The starting design is a 94-residue minibinder that lays three helices and a trailing loop against a bacterial Tox-PAAR-like domain-containing protein. All structures and outcomes here come from computation, not from measured binding.

Target sequence: MAGVVFPAATMKGGQAMCLGPIDVCKVPAPPAPPIPMPFPNIAMLNMALNTTTTVLFENMPVLVQMSETPLSSGDEPGVAGGVISGVFIGPMMCKVGSGKVKAQGKGVMVMTGMTSHNGKNPNVPVGMIVQAANTKVLVSP

Starting design: DRARLRRDLRRVSRAWSRMSRESRELLRIVEEAEDAREAIRRIYRIAARIRRAIREKKEIFARDPEAPRKAAEAYLRKVEAGDPEYPFPFARNQ

Predicted starting complex, target first:
Amino acid sequence: MAGVVFPAATMKGGQAMCLGPIDVCKVPAPPAPPIPMPFPNIAMLNMALNTTTTVLFENMPVLVQMSETPLSSGDEPGVAGGVISGVFIGPMMCKVGSGKVKAQGKGVMVMTGMTSHNGKNPNVPVGMIVQAANTKVLVSP
Amino acid sequence: DRARLRRDLRRVSRAWSRMSRESRELLRIVEEAEDAREAIRRIYRIAARIRRAIREKKEIFARDPEAPRKAAEAYLRKVEAGDPEYPFPFARNQ
Repeated sequence: MAGVVFPAATMKGGQAMCLGPIDVCKVPAPPAPPIPMPFPNIAMLNMALNTTTTVLFENMPVLVQMSETPLSSGDEPGVAGGVISGVFIGPMMCKVGSGKVKAQGKGVMVMTGMTSHNGKNPNVPVGMIVQAANTKVLVSP
Repeated sequence: DRARLRRDLRRVSRAWSRMSRESRELLRIVEEAEDAREAIRRIYRIAARIRRAIREKKEIFARDPEAPRKAAEAYLRKVEAGDPEYPFPFARNQ
């Protein structure tokens, strides 16, 4: 079988990152208007919410489609907020889970799984899970 | 100090350029992946480089409370000058 599998995302840890330098947040420059500039954005999986409650991998809750982190890192200087979301250090949202493997009715997030960053009305609509601390439970995207 | 500011702005500029290129590489790895182990290794290497770039930027901003504003002003000047390493990322944020 030639199926490709990746580590599943759990609250053991890992990271999601936005793609490109497209987390554009505004930096104060009084008396001039705030200046929009691009920032990186990362989210740590160990702070995830809306994870599984009864299905556990390595005794850890599993990230699924619609799981989120309440905060992110990287755009802290942009205190005047993201140009779309109006926030900085805002939530990461898990957007696309496995099409094959579900946990509690939702697709399991894996490395390469699509995320959005810095806001629920996202400032950055594209990102991915790039690291999972779980190395034992592998799941087809 | 002008010399220090210039050095710090160059570091910020290089960090952003690296992250943009490496983000494009991440997309290519996912699109072309036929071997999960190789894809995972490549993704881990890129993510580590991005994390280092983020750390370098945070160190610059921690040294000087004015550094974020100075960096933003320098970024704007490079965008306005048409520097190809600073694409125009703000087309829709007016």

Binder helix 1 runs past the target's Leu19, Pro21 and Met128. Helix 2 stretches from target Phe6 across Met111, Val130 and Met17 to Glu76, while helix 3 covers target Ile35, Met37 and Pro38. Each mutant is compared with the parent, the best design so far.

## Mutant 1

A47Y+R69I+N93A changes the binder's Ala47, which sits against target Met17 and Val130; Arg69, which hydrogen-bonds to the target's Pro30 backbone; and Asn93, which has no stable contact. Predicted affinity falls. Tyr47 hydrogen-bonds to target Gln15 and Gln131 but leaves Met17, and Ile69 cannot keep arginine's bond. Either loss may outweigh the gains.

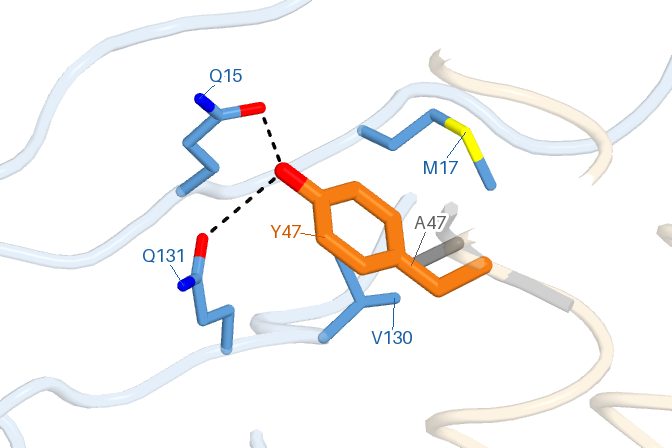
A47Y beside target Gln15, Met17, Val130 and Gln131, with the old side chain gray, the new one orange and target residues blue. Here and below, any dashes link polar atoms that lie close in one sampled model; the text goes by what most predictions agree on, which may be fewer bonds.

## Mutant 2

In E73N+Y75F+F90E, the binder's Tyr75 starts against target Met37 and Pro38, while Glu73 grazes target Ile35 and Phe90 grazes target Val24. Predicted affinity falls sharply. Phe75 keeps tyrosine's partners, and Glu90 has none. Placing a charge near a nonpolar patch may hurt, but the contacts hardly explain so large a drop.

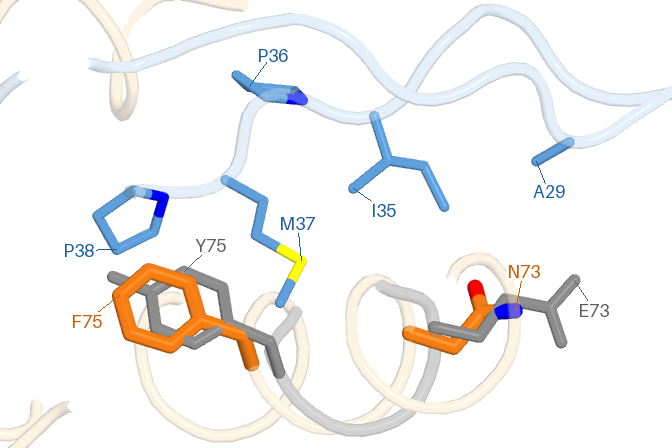
Y75F and E73N near target Ile35, Met37 and Pro38.

## Mutant 3

S20W+L26T+V30K alters helix 1, where Ser20 brushes target Pro21, Leu26 meets target Met128, and Val30 touches target Thr112 and Met128. The result is a fall in predicted affinity. Trp20 reaches target Ile22 and Lys30 bonds to the target's Thr112 backbone, but the shorter Thr26 nearly loses Met128. That methionine probably prefers nonpolar neighbors.

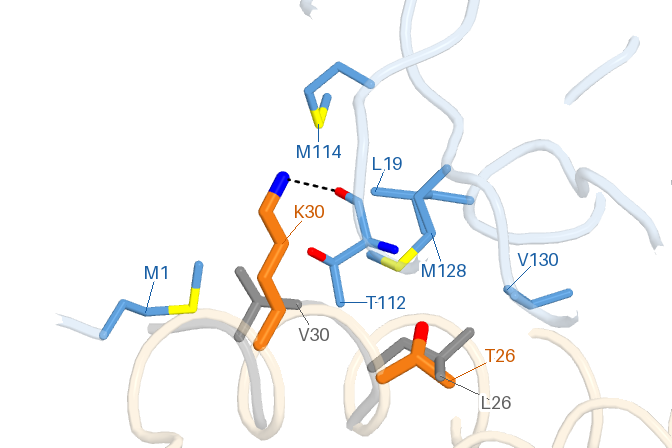
V30K and L26T near target Thr112 and Met128.

## Mutant 4

I43L+Y44F+I54L makes conservative changes along helix 2. Ile43 contacts target Met111 and Val130, Tyr44 target Met111 and Gln131, and Ile54 target Pro40 and Ile42. Predicted affinity falls steeply, and the model cannot place the binder reliably. Altered branching or the missing hydroxyl could matter, but there are no dependable contacts to consult.

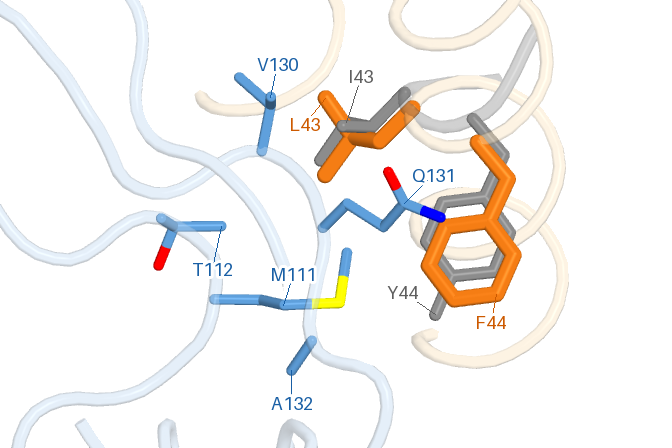
Y44F and I43L by target Met111, Val130 and Gln131.

## Mutant 5

W16R+I54T+L76Q replaces hydrophobic binder residues with polar ones. Trp16 lies against target Pro21, Met37, Pro38 and Phe39, Ile54 against target Pro40 and Ile42, and Leu76 against target Ile35. Predicted affinity rises, and this mutant becomes the parent. Thr54 and Gln76 keep their partners, while Arg16 has no stable contact. Binder Ala71 and Ala72 now reach target Met37, so removing tryptophan may let helix 3 settle closer, though no substitution is tested alone.

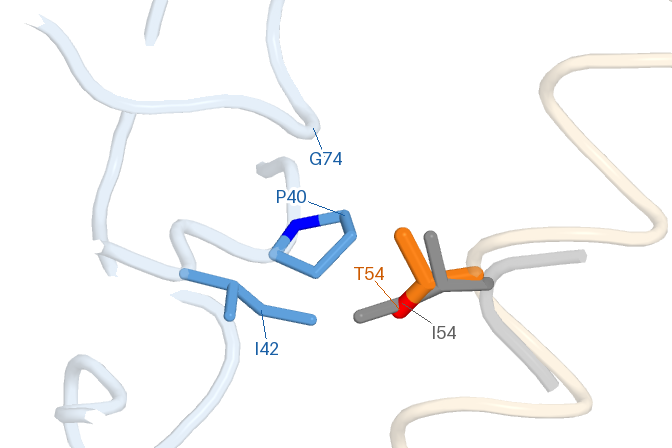
I54T beside target Pro40 and Ile42.

## Mutant 6

The binder's Ile40 touches target Phe6, Pro7 and Met111, its Pro68 touches target Pro77, and its Ala48 makes no lasting contact. With I40T+A48D+P68M, predicted affinity falls a long way. Met68 adds target Val27, but Thr40 retains only Met111. Lost hydrophobic cover likely contributes, and the other substitutions may add to the cost.

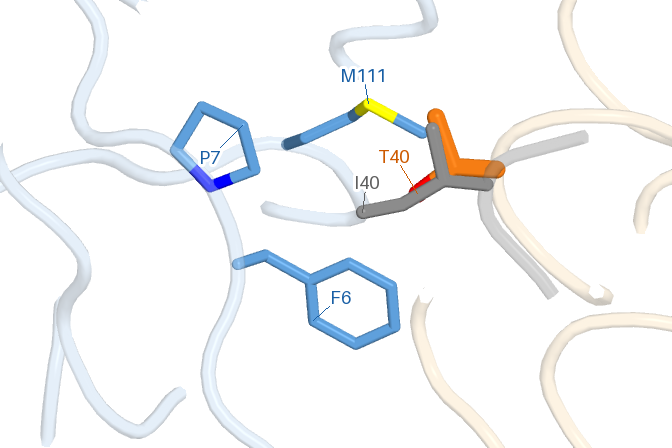
I40T with target Phe6, Pro7 and Met111.

## Mutant 7

L27Y+V30L+K78W enlarges the binder's Leu27, which skims target Met128; Val30, against target Met1, Thr112 and Met128; and Lys78, which has no target partner. Predicted affinity falls. The binder shifts, with Tyr27 meeting target Leu19 and Leu30 losing Met1. As with lysine earlier, a longer side chain at position 30 may fit less well than valine.

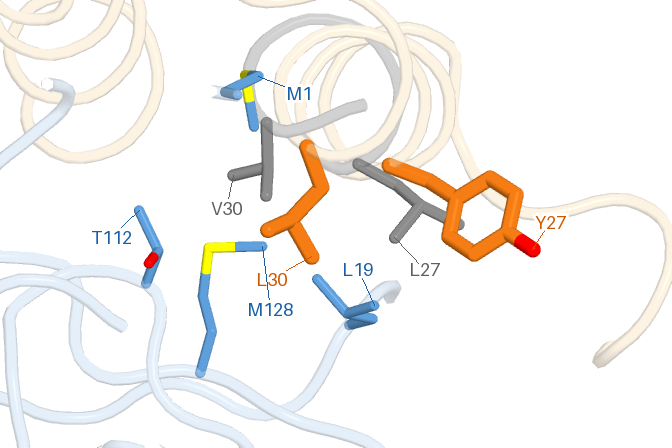
V30L and L27Y near target Met1, Leu19, Thr112 and Met128.

## Mutant 8

E32D+A36S+I40T revisits the binder's Ile40, on target Phe6, Pro7 and Met111. Binder Ala36 only brushes target Val4 through Phe6, and Glu32 has no stable contact. Predicted affinity is essentially unchanged, so the parent stays. Thr40 again keeps only Met111, but Ser36 hydrogen-bonds to the target's Val5 backbone, perhaps offsetting the loss.

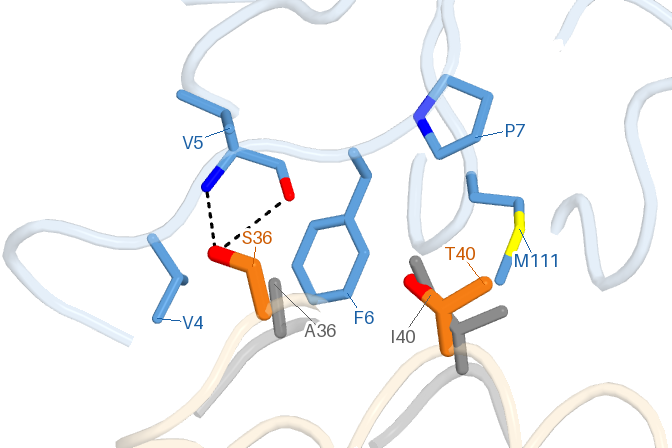
I40T and A36S near target Val5, Phe6, Pro7 and Met111.

## Mutant 9

A36S+K58H+P84G changes the lightly engaged binder Ala36 again, along with Lys58, salt-bridged to target Glu76, and Pro84, which has no target partner. Up goes predicted affinity, making this the new parent. Ser36 repeats its bond to target Val5, now with Ile40 intact, while His58 gives up the salt bridge. A small hydroxyl suits an exposed backbone and plausibly helps, although Gly84 could also relax the loop.

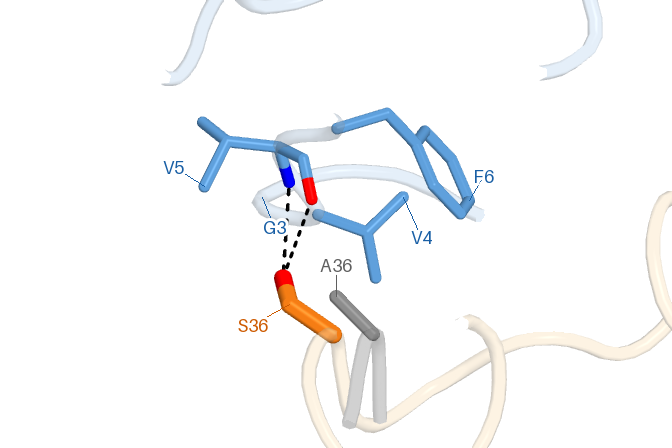
A36S beside target Val4, Val5 and Phe6.

## Mutant 10

A39M+A47L+Q94V adds bulk at the binder's Ala39, on target Phe6, and Ala47, on target Met17 and Val130. It also replaces Gln94, which grazes target Pro36. A large fall in predicted affinity follows. Met39 reaches target Thr112, but Leu47 loses Met17, as tyrosine did. Binder Ile40 and Arg51 also lose contacts, suggesting that the bulk props helix 2 away.

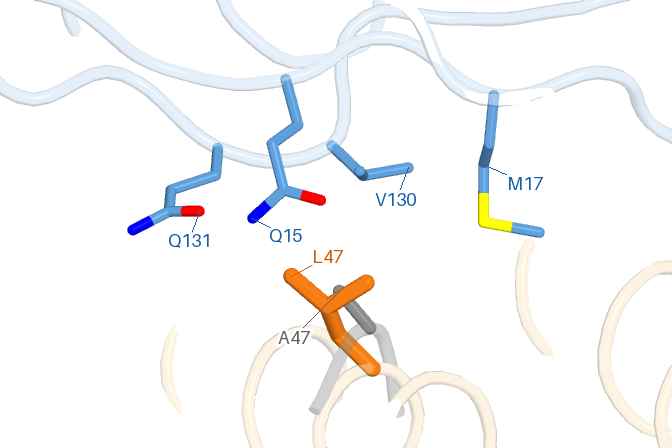
A47L among target Gln15, Met17, Val130 and Gln131.

## Mutant 11

S36F+A71T+P87W replaces the binder's Ser36, bonded to target Val5; Ala71, on target Met37; and Pro87, nestled against target Ile22, Val24 and Pro38. Predicted affinity falls heavily. Thr71 keeps Met37, but Phe36 cannot make the hydrogen bond, Trp87 loses proline's partners, and the binder moves. Both rings may be too large for their sites.

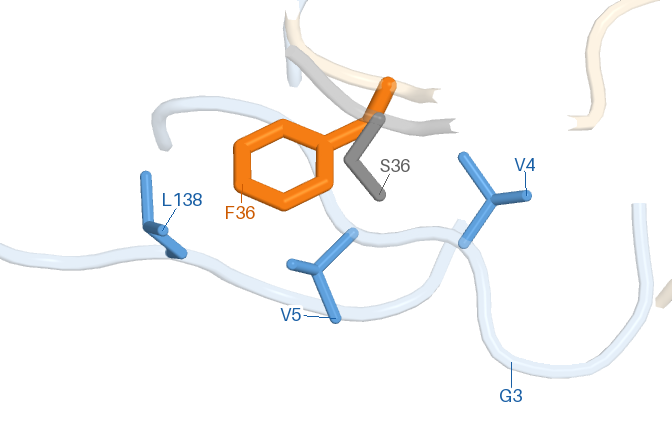
S36F near target Val5 and Leu138.

## Mutant 12

I43V+T54M+Q94W alters the binder's Ile43, on target Met111 and Val130; Thr54, on target Pro40 and Ile42; and Gln94, just within reach of target Pro36. Predicted affinity holds level, and the parent is kept. Val43 and Met54 preserve their partners, while Trp94 finds none. Valine shares isoleucine's beta branch, which may explain why it is tolerated where the Leu43 mutant fared poorly.

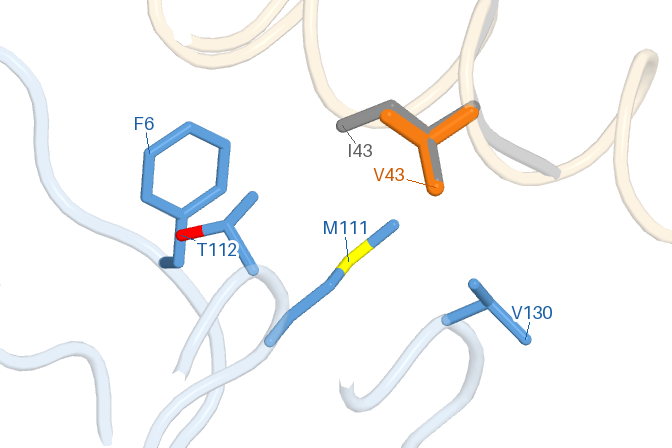
I43V beside target Met111 and Val130.

## Mutant 13

In S23M+A47D+F61H, the binder's Ser23 starts hydrogen-bonded to the target's Gly20 backbone, Ala47 against target Met17 and Val130, and Phe61 against target Met37 and Pro77. Predicted affinity falls far below the parent's. Met23 lacks the bond, Asp47 loses Met17, and His61 retains only a trace of Pro77 contact. Each could contribute, with aspartate bringing charge to a nonpolar spot.

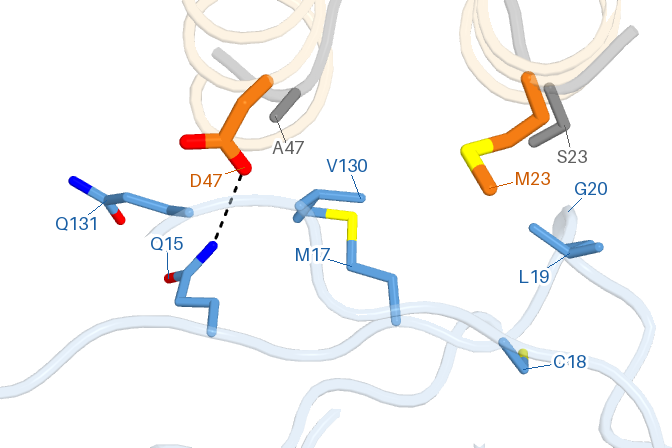
S23M and A47D near target Met17, Leu19, Gly20 and Val130.

## Mutant 14

I40T+Y86S+Q94N shortens the binder's Ile40, on target Phe6, Pro7 and Met111; Tyr86, which rests on target Pro38 and bonds to the Pro36 backbone; and the marginal Gln94. Here predicted affinity falls. Thr40 once more keeps only Met111, and Ser86 loses contact altogether. Ser36 is already in the parent, so it offers no fresh compensation.

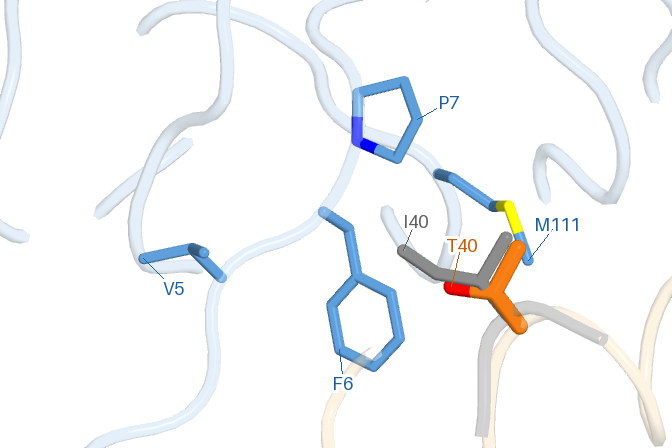
I40T near target Phe6, Pro7 and Met111.

## Mutant 15

A33M+A39G+Y75H changes the binder's Ala33, whose backbone bonds to that of target Met1; Ala39, on target Phe6; and Tyr75, on target Pro38. Predicted affinity falls drastically, leaving no trustworthy placement. Glycine may loosen helix 2, and both mutants lacking Tyr75 fare poorly, but the cause remains open.

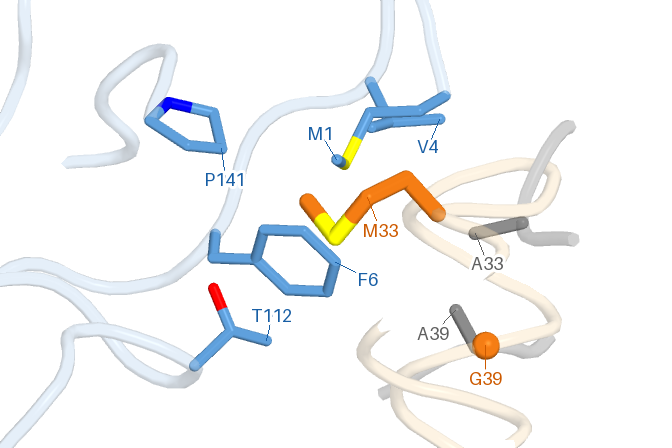
A33M and A39G, laid onto the parent's pose, near target Met1 and Phe6.

## Mutant 16

H58N+A71F+P87W replaces the binder's His58, which skims target Glu76; Ala71, on target Met37; and Pro87, on target Ile22, Val24 and Pro38. The mutant falls in predicted affinity. Phe71 keeps Met37, but Trp87 only brushes Ile22, and binder Phe90 leaves target Val24 and Val83. Proline probably shapes this loop, though both Trp87 mutants also enlarge position 71.

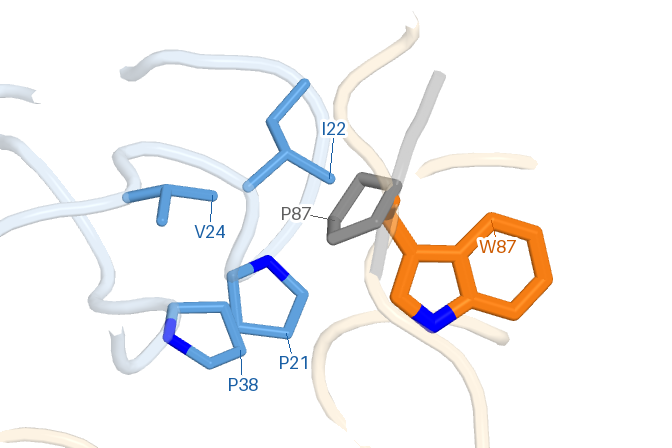
P87W near target Ile22, Val24 and Pro38.

## Mutant 17

L27W+N93W+Q94M changes the binder's Leu27, on target Leu19, and its tail, where only Gln94 grazes target Pro36. Predicted affinity stays about the same, as does the choice of parent. Trp27 adds target Met128, while neither tail residue engages. Position 27 apparently has room for a ring without profiting from it.

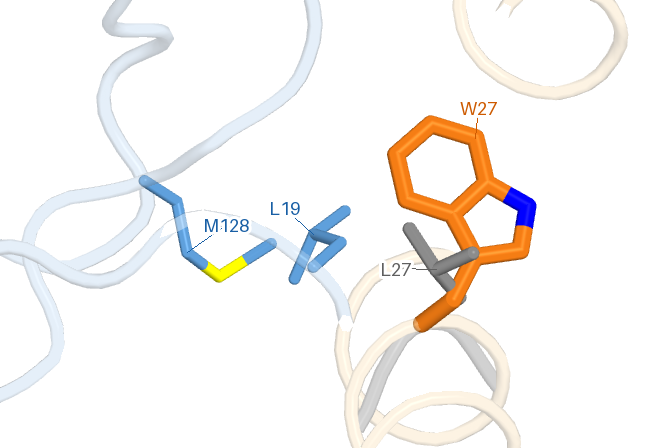
L27W beside target Leu19 and Met128.

## What the predictions favor

The best design is mutant 9, carrying W16R+A36S+I54T+K58H+L76Q+P84G. Its interface is modelled confidently, and its predicted affinity is far above the start's.

Final design: DRARLRRDLRRVSRARSRMSRESRELLRIVEEAEDSREAIRRIYRIAARIRRATREKHEIFARDPEAPRKAAEAYQRKVEAGDGEYPFPFARNQ

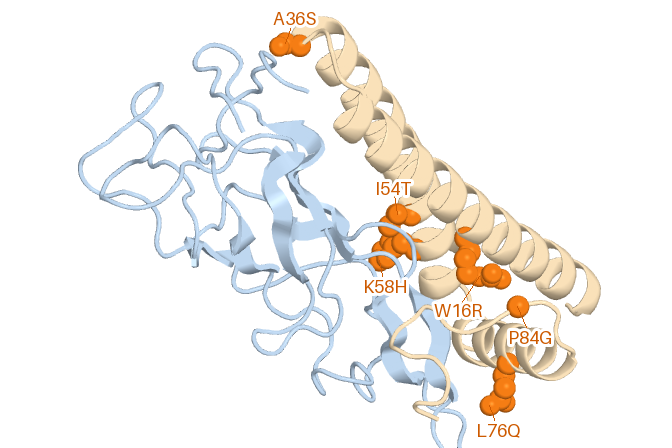
The final complex, with the target pale blue, the binder pale orange and side chains that differ from the start as orange spheres.

Since substitutions come in groups, these preferences are inferences. The predictions favor a closely fitted helix 2: alanine at binder positions 39 and 47 against target Phe6 and Met17, isoleucine at 40, and isoleucine or valine at 43 over target Met111 and Val130. Binder Leu26 and Val30 supply nonpolar cover for target Met128, while Ser23 and Ser36 bond to the target's backbone.

Around target Val24 and Pro36 through Pro38, the predictions favor keeping the binder's rings: Phe61, Tyr75, Tyr86, Pro87 and Phe90. Binder positions 16, 54 and 76 accept polar residues, the Lys58 salt bridge appears dispensable, and the tail offers little. Avoid bulk at binder positions 30, 36, 39, 47 and 87, and new charge against the target's nonpolar patches.